The target is a bacterial SnoaL-like domain-containing protein: MKASVINQNSANETLIRELYRIAEEQDTQGFVDLFAEDGYFWDVSAGTKYYGQDIGKTVDVYATAFPDMHRELYDLYVLENENTVVVELSLNGTHKGPLELPSGTIPATNKTMQTPCCDVFKIENGKIKSFHCYTAATILLGQLGIF

The starting antibody Fv, with each chain numbered sequentially: VH: DVQLQESGPSLVKPSQTLSLTCSVTGDSIKRGKWSWIRKFPGNRLEYMGFVKYDDEIYYNPSLKSRISITRDTSKNQYYLDLNSVTTEDTATYYCANTGLRYWGQGTLVTVSA VL: DIVLTQSPATLSVTPGNSVSLSCRASQSIDIDLHWYQQKSHESPRLLIKYALLLASGIPSRFSGSGSGTDFTLSINSVETEDFGMYFCQQSDELPLTFGGGTKLEIK

In silico complex, binder last:
């Protein structure tokens, strides 16, 4: 695979960059629409998988907790022969609303996060089949003052 | 399912203020950006502006200080006010969500004496 | 403002044939170009995002290509429901701008 060509015209790269733009815009239905019918989002650090329209909850939860949420992409790796994209990024924002986690709800702390994350995507027929989100939860919770 | 619906008067006299409401269901205007677009006779589309989740505003410079876009999150509605209208403001007005993925049905506003 | 020029202004086609619609930007907009269909008395419907990405629920006979300043919407084997107006729209900078449209009509 030729990495230099990937940055210019790769359909898989375009799809994944669109996903982050849609998330930045807090366009919940647009986010859901990028997934295959049987696709899913796995919040790995929370241990929860989301299917269908429930995938939109992953945008809504963080947009509620961090209305100014911004994703800073550090590196994007396209593995064309594997239909795989991997992104290293940070999640940034100010904790202004409730953060609903499977373990409980964290009320707004007004603290800022700059939390490393690694996202792994598998793509089939121009749609996301799987999105595995590896958020550095220990760092996040520390930044919010939980421990 | 996101749905947007415009409402307001269909006839406005020159020099008056055109006021429209966009009612949103299936999503919350507390998040994202919420836009107004208009289509003139002859099929020309013009982006008018947005109001954002933090009340940040963008207005197309072509409308100068005549335009105001505001929102009421308790009603899940946002609004367009266009001051000092002329017959050249006759158009179909649309509201649209973030990314212009979902549009309302449009409302024709005619400006005439 | 970024000007989008669509050509041709009108395109007559017999159902079953394939067509291509052109959109040219006055400056490079990378892939920040989107395509909409609008039928009489309807609101615009999104077809293609970011030059290439087929929107949900849009038939696979629609496709997009291009980057920079030159973009193409292709319809493979036109169907009778495809007749109407087609607009391109850029999102590279504010204000967002639209092309003048291409009318697709039956020959």
């Amino acid at each position: 695979m030729k990495a230099s060509v990937i940055n210019q015209n790769s359909a898989n790269e375009t799809l994944i960059r669109e996903l982050y733009r849609i998330a930045e815009e807090q366009d919940t239905q647009g986010f859901v629409d990028l997934f295959a019918e049987d696709g899913y989002f796995w919040d790995v650090s929370a241990g929860t998988k989301y299917y269908g329209q429930d995938i939109g909850k992953t945008v809504d939860v963080y947009a509620t907790a961090f209305p100014d949420m911004h994703r800073e992409l550090y590196d994007l790796y396209v593995l064309e022969n594997e239909n795989t994209v991997v992104v290293e990024l940070s999640l940034n924002g100010t904790h202004k609303g409730p953060l609903e986690l499977p373990s409980g709800t964290i009320p707004a702390t007004n603290k800022t996060m700059q939390t490393p994350c690694c996202d792994v995507f598998k793509i089939e027929n121009g749609k996301i089949k799987s999105f595995h989100c590896y958020t550095a939860a220990t760092i996040l919770l520390g930044q919010l003052g939980i421990f | 399912d996101v749905q947007l619906q415009e409402s307001g008067p269909s006839l406005v006299k020159p020099s008056q203020t055109l006021s429209l409401t966009c009612s949103v269901t299936g999503d919350s205007i507390k998040r994202g950006k919420w836009s107004w677009i208009r289509k003139f006779p002859g099929n020309r589309l013009e982006y008018m502006g947005f109001v954002k989740y933090d009340d940040e505003i963008y207005y197309n410079p072509s409308l100068k200080s005549r335009i105001s876009i505001t929102r009421d999150t308790s009603k899940n509605q946002y609004y367009l006010d266009l001051n000092s209208v002329t017959t050249e403001d006759t158009a179909t007005y649309y509201c649209a969500n973030t990314g212009l993925r979902y549009w309302g049905q449009g409302t024709l506003v005619t400006v005439s004496a | 403002d970024i000007v989008l020029t669509q050509s041709p202004a009108t395109l007559s086609v017999t159902p079953g044939n394939s067509v291509s619609l052109s959109c040219r930007a006055s400056q490079s907009i990378d892939i920040d170009l989107h395509w909409y269909q609008q039928k009489s008395h309807e609101s615009p419907r999104l077809l293609i995002k970011y030059a290439l990405l087929l929107a949900s629920g849009i038939p696979s006979r629609f496709s997009g290509s291009g980057s920079g300043t030159d973009f193409t919407l292709s319809i493979n084997s036109v169907e009778t429901e495809d007749f109407g107006m087609y607009f391109c729209q850029q999102s590279d900078e504010l204000p967002l701008t639209f092309g003048g449209g291409t009318k697709l009509e039956i020959k």

All structures and changes in binding described here are computed predictions rather than measurements.

Problem 1. How do VH R101S, VL D32P and VL L53P fare against the starting design, the initial reference?

Solution. The variant comes out behind in the prediction. In the reference, VH Arg101 in CDR-H3 forms salt bridges with target Glu18 and Asp27, VL Leu53 in CDR-L2 rests against target Thr14, Leu15 and Glu18, and VL Asp32 grazes target Arg21. The variant cannot be placed reliably. Serine gives up the positive charge and the prolines may distort their loops, but these effects cannot be separated.

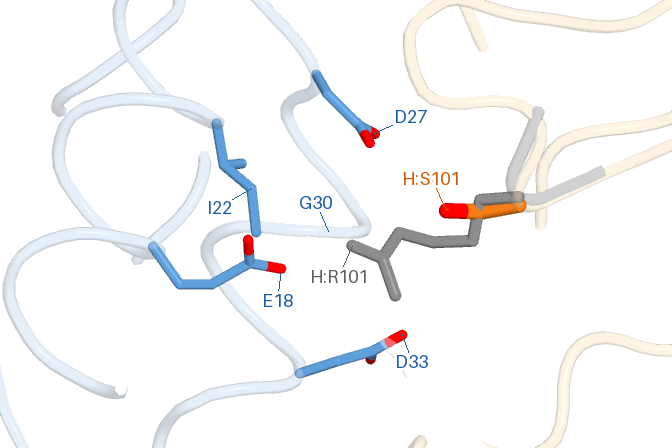
VH R101S is overlaid on the reference pose near target Glu18 and Asp27, with the old side chain gray, the new one orange and target residues blue. These views use one predicted model apiece and draw its polar contacts as dashes; a bond that most other predictions lack is treated as absent in the text.

Problem 2. What happens with VH G32D and VH N97L?

Solution. In the prediction, this pair falls behind. VH Gly32 in CDR-H1 hydrogen-bonds through its backbone to target Gln26, while VH Asn97 just reaches target Asp27. No dependable pose emerges for the variant. Aspartate may crowd the backbone contact and bring unwelcome negative charge to an acidic patch.

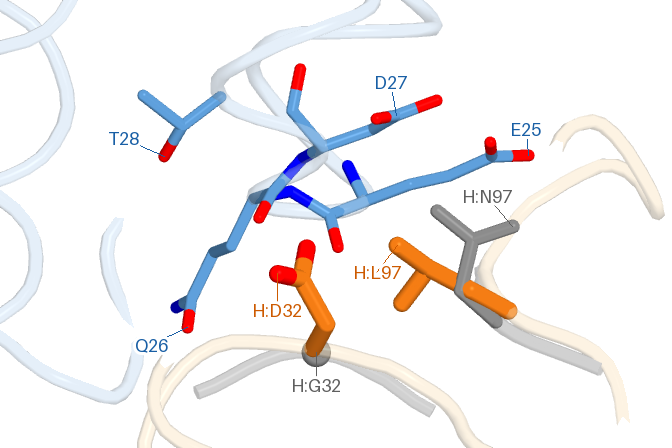
VH G32D and N97L are overlaid on the reference pose beside target Glu25, Gln26 and Asp27.

Problem 3. How does VH G32E combined with VH R101Y compare?

Solution. It comes out behind the reference, and its modelled position is uncertain. Glutamate adds bulk and charge where VH Gly32 approaches target Gln26. Tyrosine cannot reproduce the salt bridges from VH Arg101 to target Glu18 and Asp27. Both substitutions make the binder more negative, which plausibly suits this surface poorly.

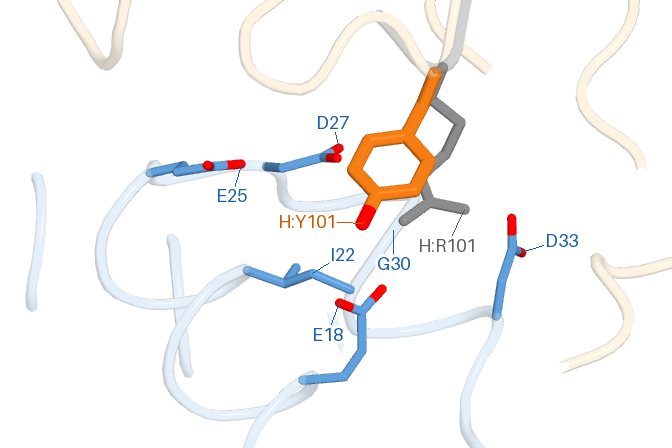
VH R101Y is superimposed on the reference pose near target Glu18, Asp27 and Gly30.

Problem 4. What follows from VH G32Y, VH Y53H and VL Y50N?

Solution. The prediction puts the variant behind. VH Tyr53 in CDR-H2 lies against target Pro67 and Asp68 and hydrogen-bonds to the proline's backbone, while VL Tyr50 covers target Glu18 and Arg21. Smaller side chains may lose that packing, and a ring may not fit in place of VH Gly32. Without a trustworthy pose, these remain inferences.

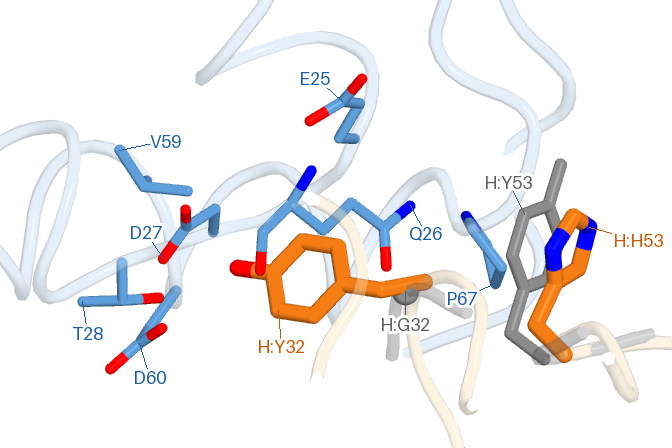
VH G32Y and Y53H are laid over the reference pose with target Gln26, Asp60 and Pro67.

Problem 5. Where do VH N97Y and VH Y102F leave the design?

Solution. They leave it behind in the prediction, with no settled pose. VH Tyr102 in CDR-H3 leans on target Gln29 and hydrogen-bonds to target Asp33. Phenylalanine keeps the ring but lacks the hydroxyl for such a bond. Replacing VH Asn97, which only brushes target Asp27, with tyrosine may also crowd the loop.

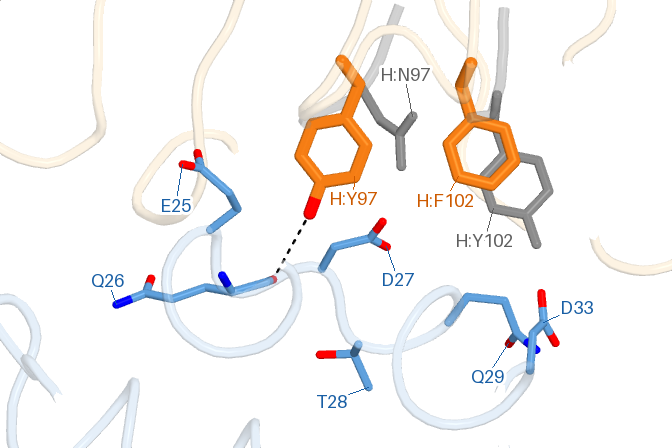
VH N97Y and Y102F appear with target Asp27, Gln29 and Asp33.

Problem 6. What is the effect of VH R31Y with VL L53I?

Solution. This variant comes out behind. VH Arg31 in CDR-H1 forms a salt bridge with target Asp60 and lies along target Gln26 and Ala63. Tyrosine cannot supply that charge. Isoleucine branches closer to the backbone than VL Leu53 and may fit less well against target Thr14, Leu15 and Glu18, although the new contacts cannot be modelled with confidence.

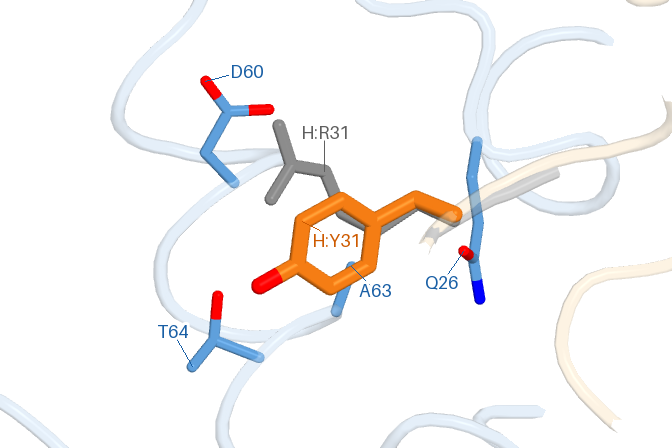
VH R31Y is overlaid on the reference pose beside target Gln26, Asp60 and Ala63.

Problem 7. How do VL I31N and VL L52S perform?

Solution. Together they trail the reference in the prediction. VL Leu52 packs against target Thr14, which VL Ile31 touches lightly. The variant's placement is unresolved, but exchanging both hydrophobic side chains for polar ones probably removes useful cover from this target helix.

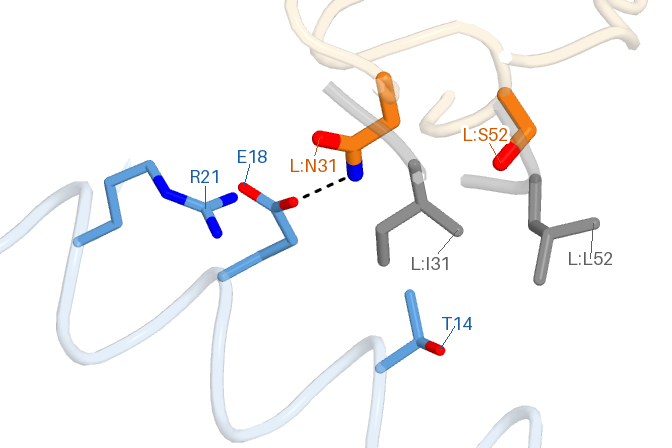
VL I31N and L52S are shown with target Thr14, Glu18 and Arg21.

Problem 8. What comes of VH R31Y, VH Y53M and VL L54F?

Solution. The combination lands behind, without a reliable modelled pose. It removes the VH Arg31 charge that pairs with target Asp60 and the VH Tyr53 ring that meets target Pro67 and Asp68. VL Leu54 only skims target Lys127, so the VH substitutions seem likelier causes, though neither is isolated.

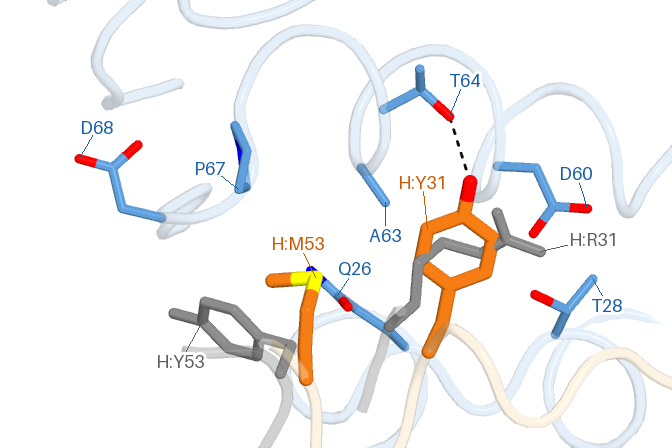
VH R31Y and Y53M appear with target Asp60, Pro67 and Asp68.

Problem 9. How does the design respond to VH T98V and VL L94H?

Solution. It comes out far ahead in the prediction, and both substitutions enter the new reference. VH Thr98 in CDR-H3 contacts target Glu25 and Asp27, whereas valine, similar in shape but nonpolar, contacts only Glu25. VL position 94 has no steady target contact as either leucine or histidine.

Elsewhere, VH Tyr102 leaves target Gln29 to pack against and hydrogen-bond with target Asp27. VH Arg31 gains a hydrogen bond to target Thr28 and loses contact with target Ala63, while VH Tyr53 loses its bond to the target Pro67 backbone. Valine may let its neighbors settle differently around target Asp27, but the gain belongs to the pair.

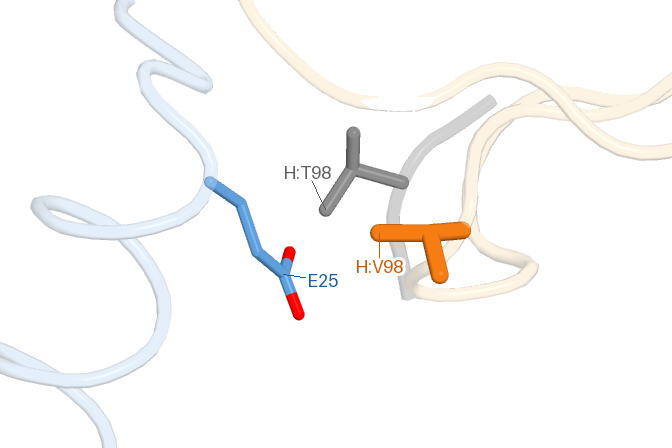
VH T98V is shown beside target Glu25, with the earlier binder laid onto the new pose.

Problem 10. What do VH D27S and VH G99Y do?

Solution. They put the design far behind in the prediction. VH Asp27 has only a glancing contact with target Gln26, as does VH Gly99 with target Glu25, so lost contacts hardly explain the drop. The variant has no convincing pose. A bulky ring replacing glycine might disrupt the shape of CDR-H3.

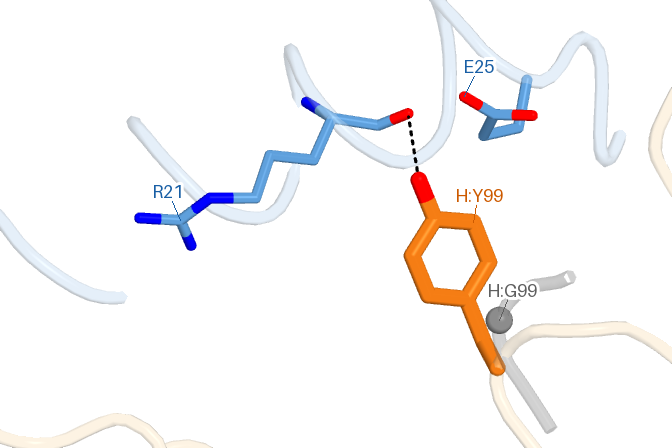
VH G99Y appears with target Arg21 and Glu25.

Problem 11. How do VH D55G, VH V98T and VL I31L compare with the reference?

Solution. The trio comes out behind, and the modelled pose shifts. Restored VH Thr98 touches target Asp27 again as well as Glu25, VL position 31 loosens its contact with target Thr14, and VH position 55 has no steady contact either way. VH Tyr102 loses its hold on target Asp27, and VH Arg31 its bond to target Thr28. VH Asp27 also approaches target Asp27, bringing like charges together. These costs may outweigh a new backbone bond between VH Gly32 and target Glu25 and new packing of VH Val2 against target Gln29.

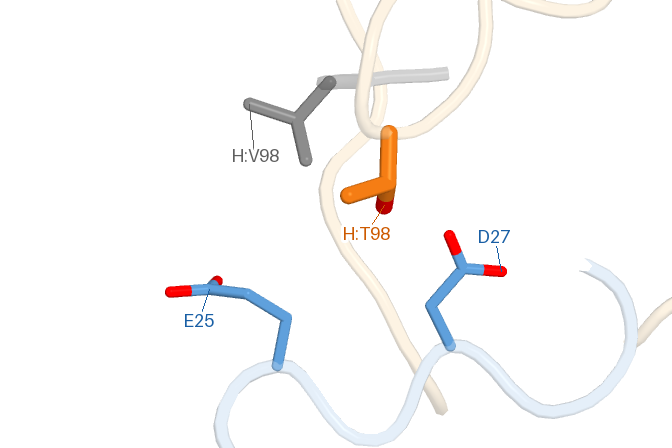
VH V98T is shown near target Glu25 and Asp27, with the earlier binder laid onto the new pose.

Problem 12. What results from VH G99E and VL Y50W?

Solution. The prediction places this pair behind. VL Trp50 keeps the tyrosine's packing against target Glu18 and Arg21, reaches Thr14, and hydrogen-bonds to Glu18 instead of Arg21. VH Glu99 presses against target Glu25 and Asp27, where glycine scarcely met Glu25, and VH Lys33 gains a salt bridge to target Glu25. Repulsion between the new glutamate and target Asp27 may outweigh the added contacts, though the tryptophan could also contribute.

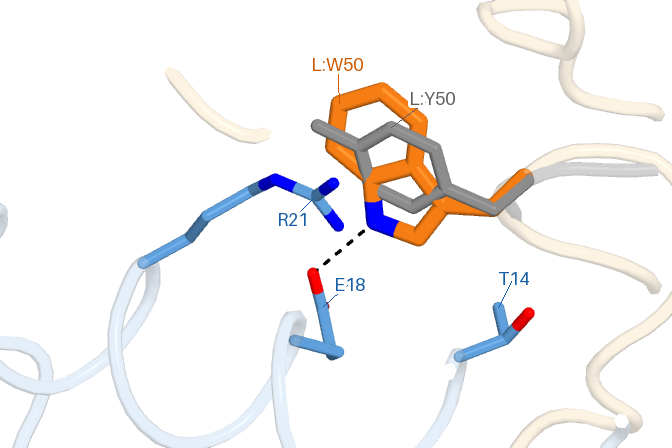
VL Y50W appears with target Thr14, Glu18 and Arg21.

Problem 13. How does VH Y53Q fare alongside VL L53I?

Solution. The variant finishes far behind in the prediction and cannot be positioned with confidence. Glutamine removes the aromatic face that VH Tyr53 offers target Pro67 and Asp68. Isoleucine reshapes the side chain lying against target Thr14, Leu15 and Glu18. VL L53I also features in trial 6, but its own cost is unknown because it has a partner each time.

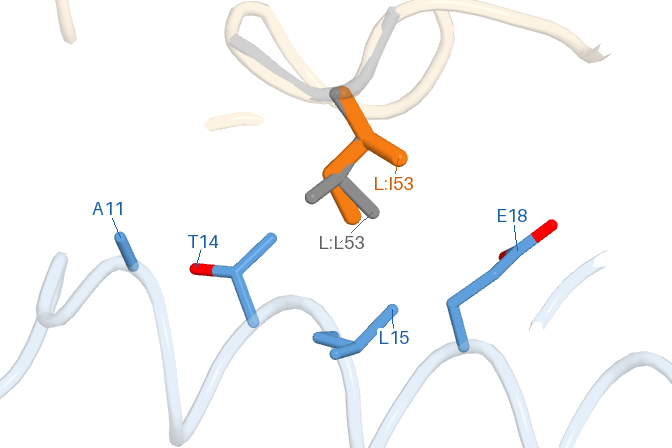
VL L53I is overlaid on the reference pose by target Thr14, Leu15 and Glu18.

Problem 14. What happens with VH I29V, VL A51V and VL D92E?

Solution. This set comes out ahead in the prediction and is carried forward as the reference. None of these positions touches the target steadily before or after, and VL Leu52 loses its packing against target Thr14. The contacts do not explain the gain, which might reflect subtle changes in loop shape.

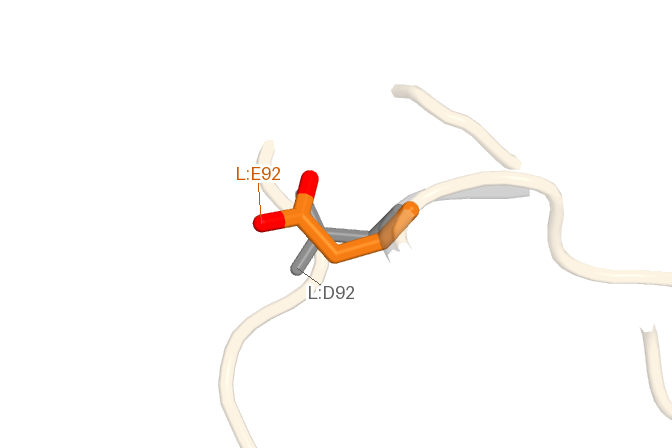
VL D92E is shown with no target residue close enough to draw.

Problem 15. Where do VH Y53F and VH V98T place the design?

Solution. It comes out about level in the prediction, so the reference stays. Lacking the hydroxyl, the ring at VH position 53 moves from target Pro67 and Asp68 to Glu25 and Gln26, while VH Thr98 adds contact with target Asp27. VH Arg31 switches its hydrogen bond from target Thr28 to Thr64, and VH Gly32 and Tyr102 lose theirs to target Gln26 and Asp27, respectively. Gains and losses appear to balance, suggesting that VH Val98 is not essential in every setting.

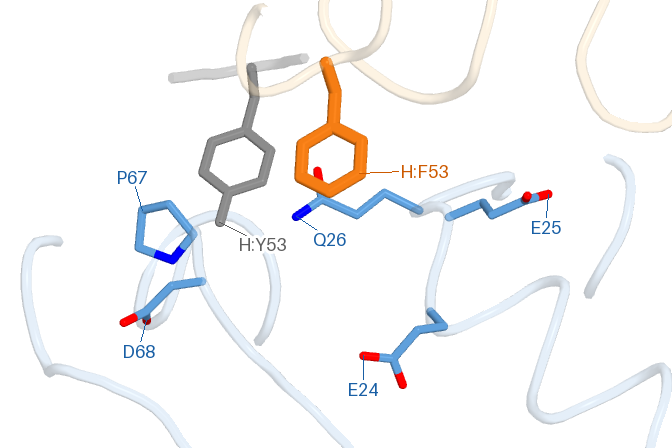
VH Y53F appears with target Glu25, Gln26, Pro67 and Asp68.

Problem 16. What if VH Y53F is paired with VH D55G?

Solution. This pairing falls behind, and the modelled pose shifts. VH Phe53 again moves to target Glu25 and Gln26, with the same exchange of hydrogen bonds as in trial 15. VH position 55 still makes no steady contact. VH D55G accompanies a shift and a setback in trial 11 too, so glycine may loosen CDR-H2, although it is never tested alone.

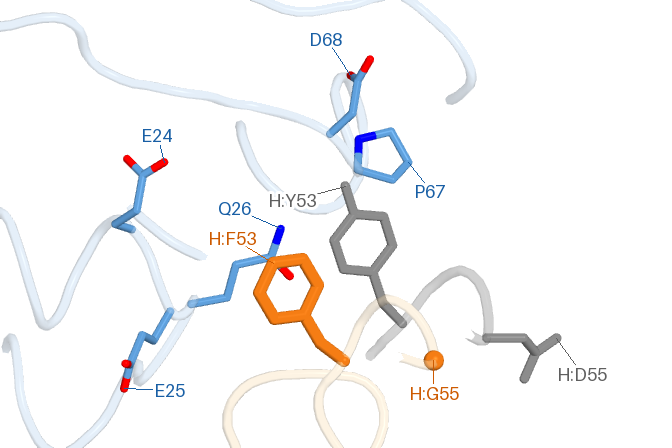
VH Y53F and D55G are shown with target Glu25, Gln26, Pro67 and Asp68.

Problem 17. How do VH R31K, VH G32Q and VL L53Q perform?

Solution. They come out far behind in the prediction, with no credible pose. Lysine keeps the charge of VH Arg31 but may not span target Thr28 and Asp60 as arginine does. Glutamine in place of VH Gly32 may obstruct the backbone bond to target Gln26, and in place of VL Leu53 it offers a polar amide to a patch containing target Leu15.

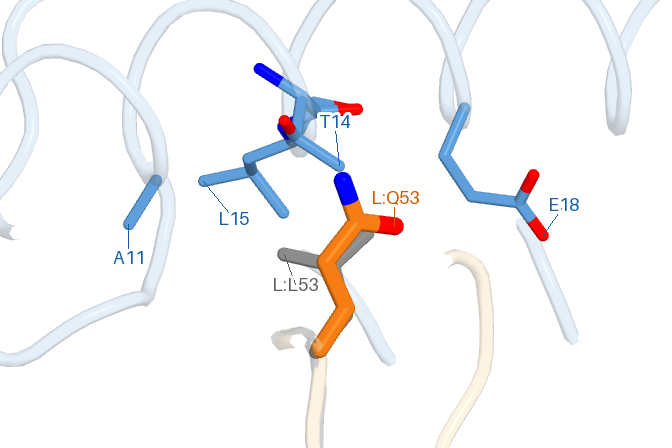
VL L53Q is superimposed on the reference pose near target Thr14, Leu15 and Glu18.

The best design overall comes from trial 14 and carries VH I29V and T98V with VL A51V, D92E and L94H. It comes out far ahead of the start in the prediction, with a moderately confident interface.

Its sequence is: VH: DVQLQESGPSLVKPSQTLSLTCSVTGDSVKRGKWSWIRKFPGNRLEYMGFVKYDDEIYYNPSLKSRISITRDTSKNQYYLDLNSVTTEDTATYYCANVGLRYWGQGTLVTVSA VL: DIVLTQSPATLSVTPGNSVSLSCRASQSIDIDLHWYQQKSHESPRLLIKYVLLLASGIPSRFSGSGSGTDFTLSINSVETEDFGMYFCQQSEEHPLTFGGGTKLEIK

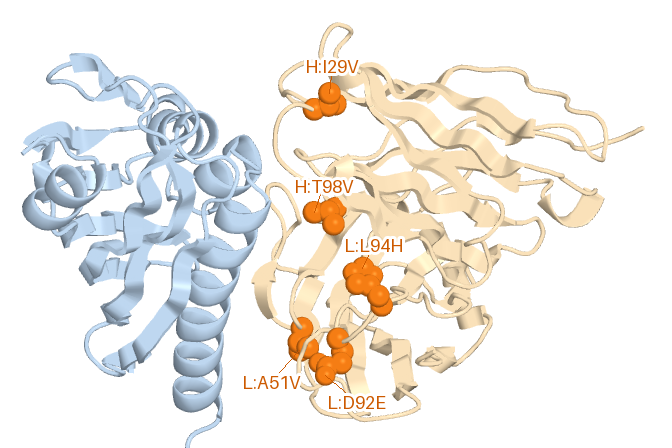
The final complex shows the target in pale blue and the binder in pale orange, with side chains that differ from the start as orange spheres.

Against this largely acidic site, the predictions favor well-placed positive charge: VH Arg31 at target Asp60, VH Arg101 at target Glu18 and Asp27, and the framework residue VL Lys49 at target Glu18. Along target Glu25 to Asp27, they favor glycine at VH 32 for a close backbone approach, a compact side chain such as valine at VH 98, and a hydrogen-bonding tyrosine at VH 102. An aromatic ring at VH 53 covers target Pro67 and Asp68, while VL Tyr50, Leu52 and Leu53 supply aromatic and hydrophobic packing along the target helix from Ala11 to Arg21.

The predictions disfavor variants that remove those arginines, enlarge VH Gly32 or Gly99, add acidic side chains near target Asp27, put glycine at VH 55, or make VL 52 or 53 polar. Because every trial combines substitutions, these preferences for individual positions remain inferences.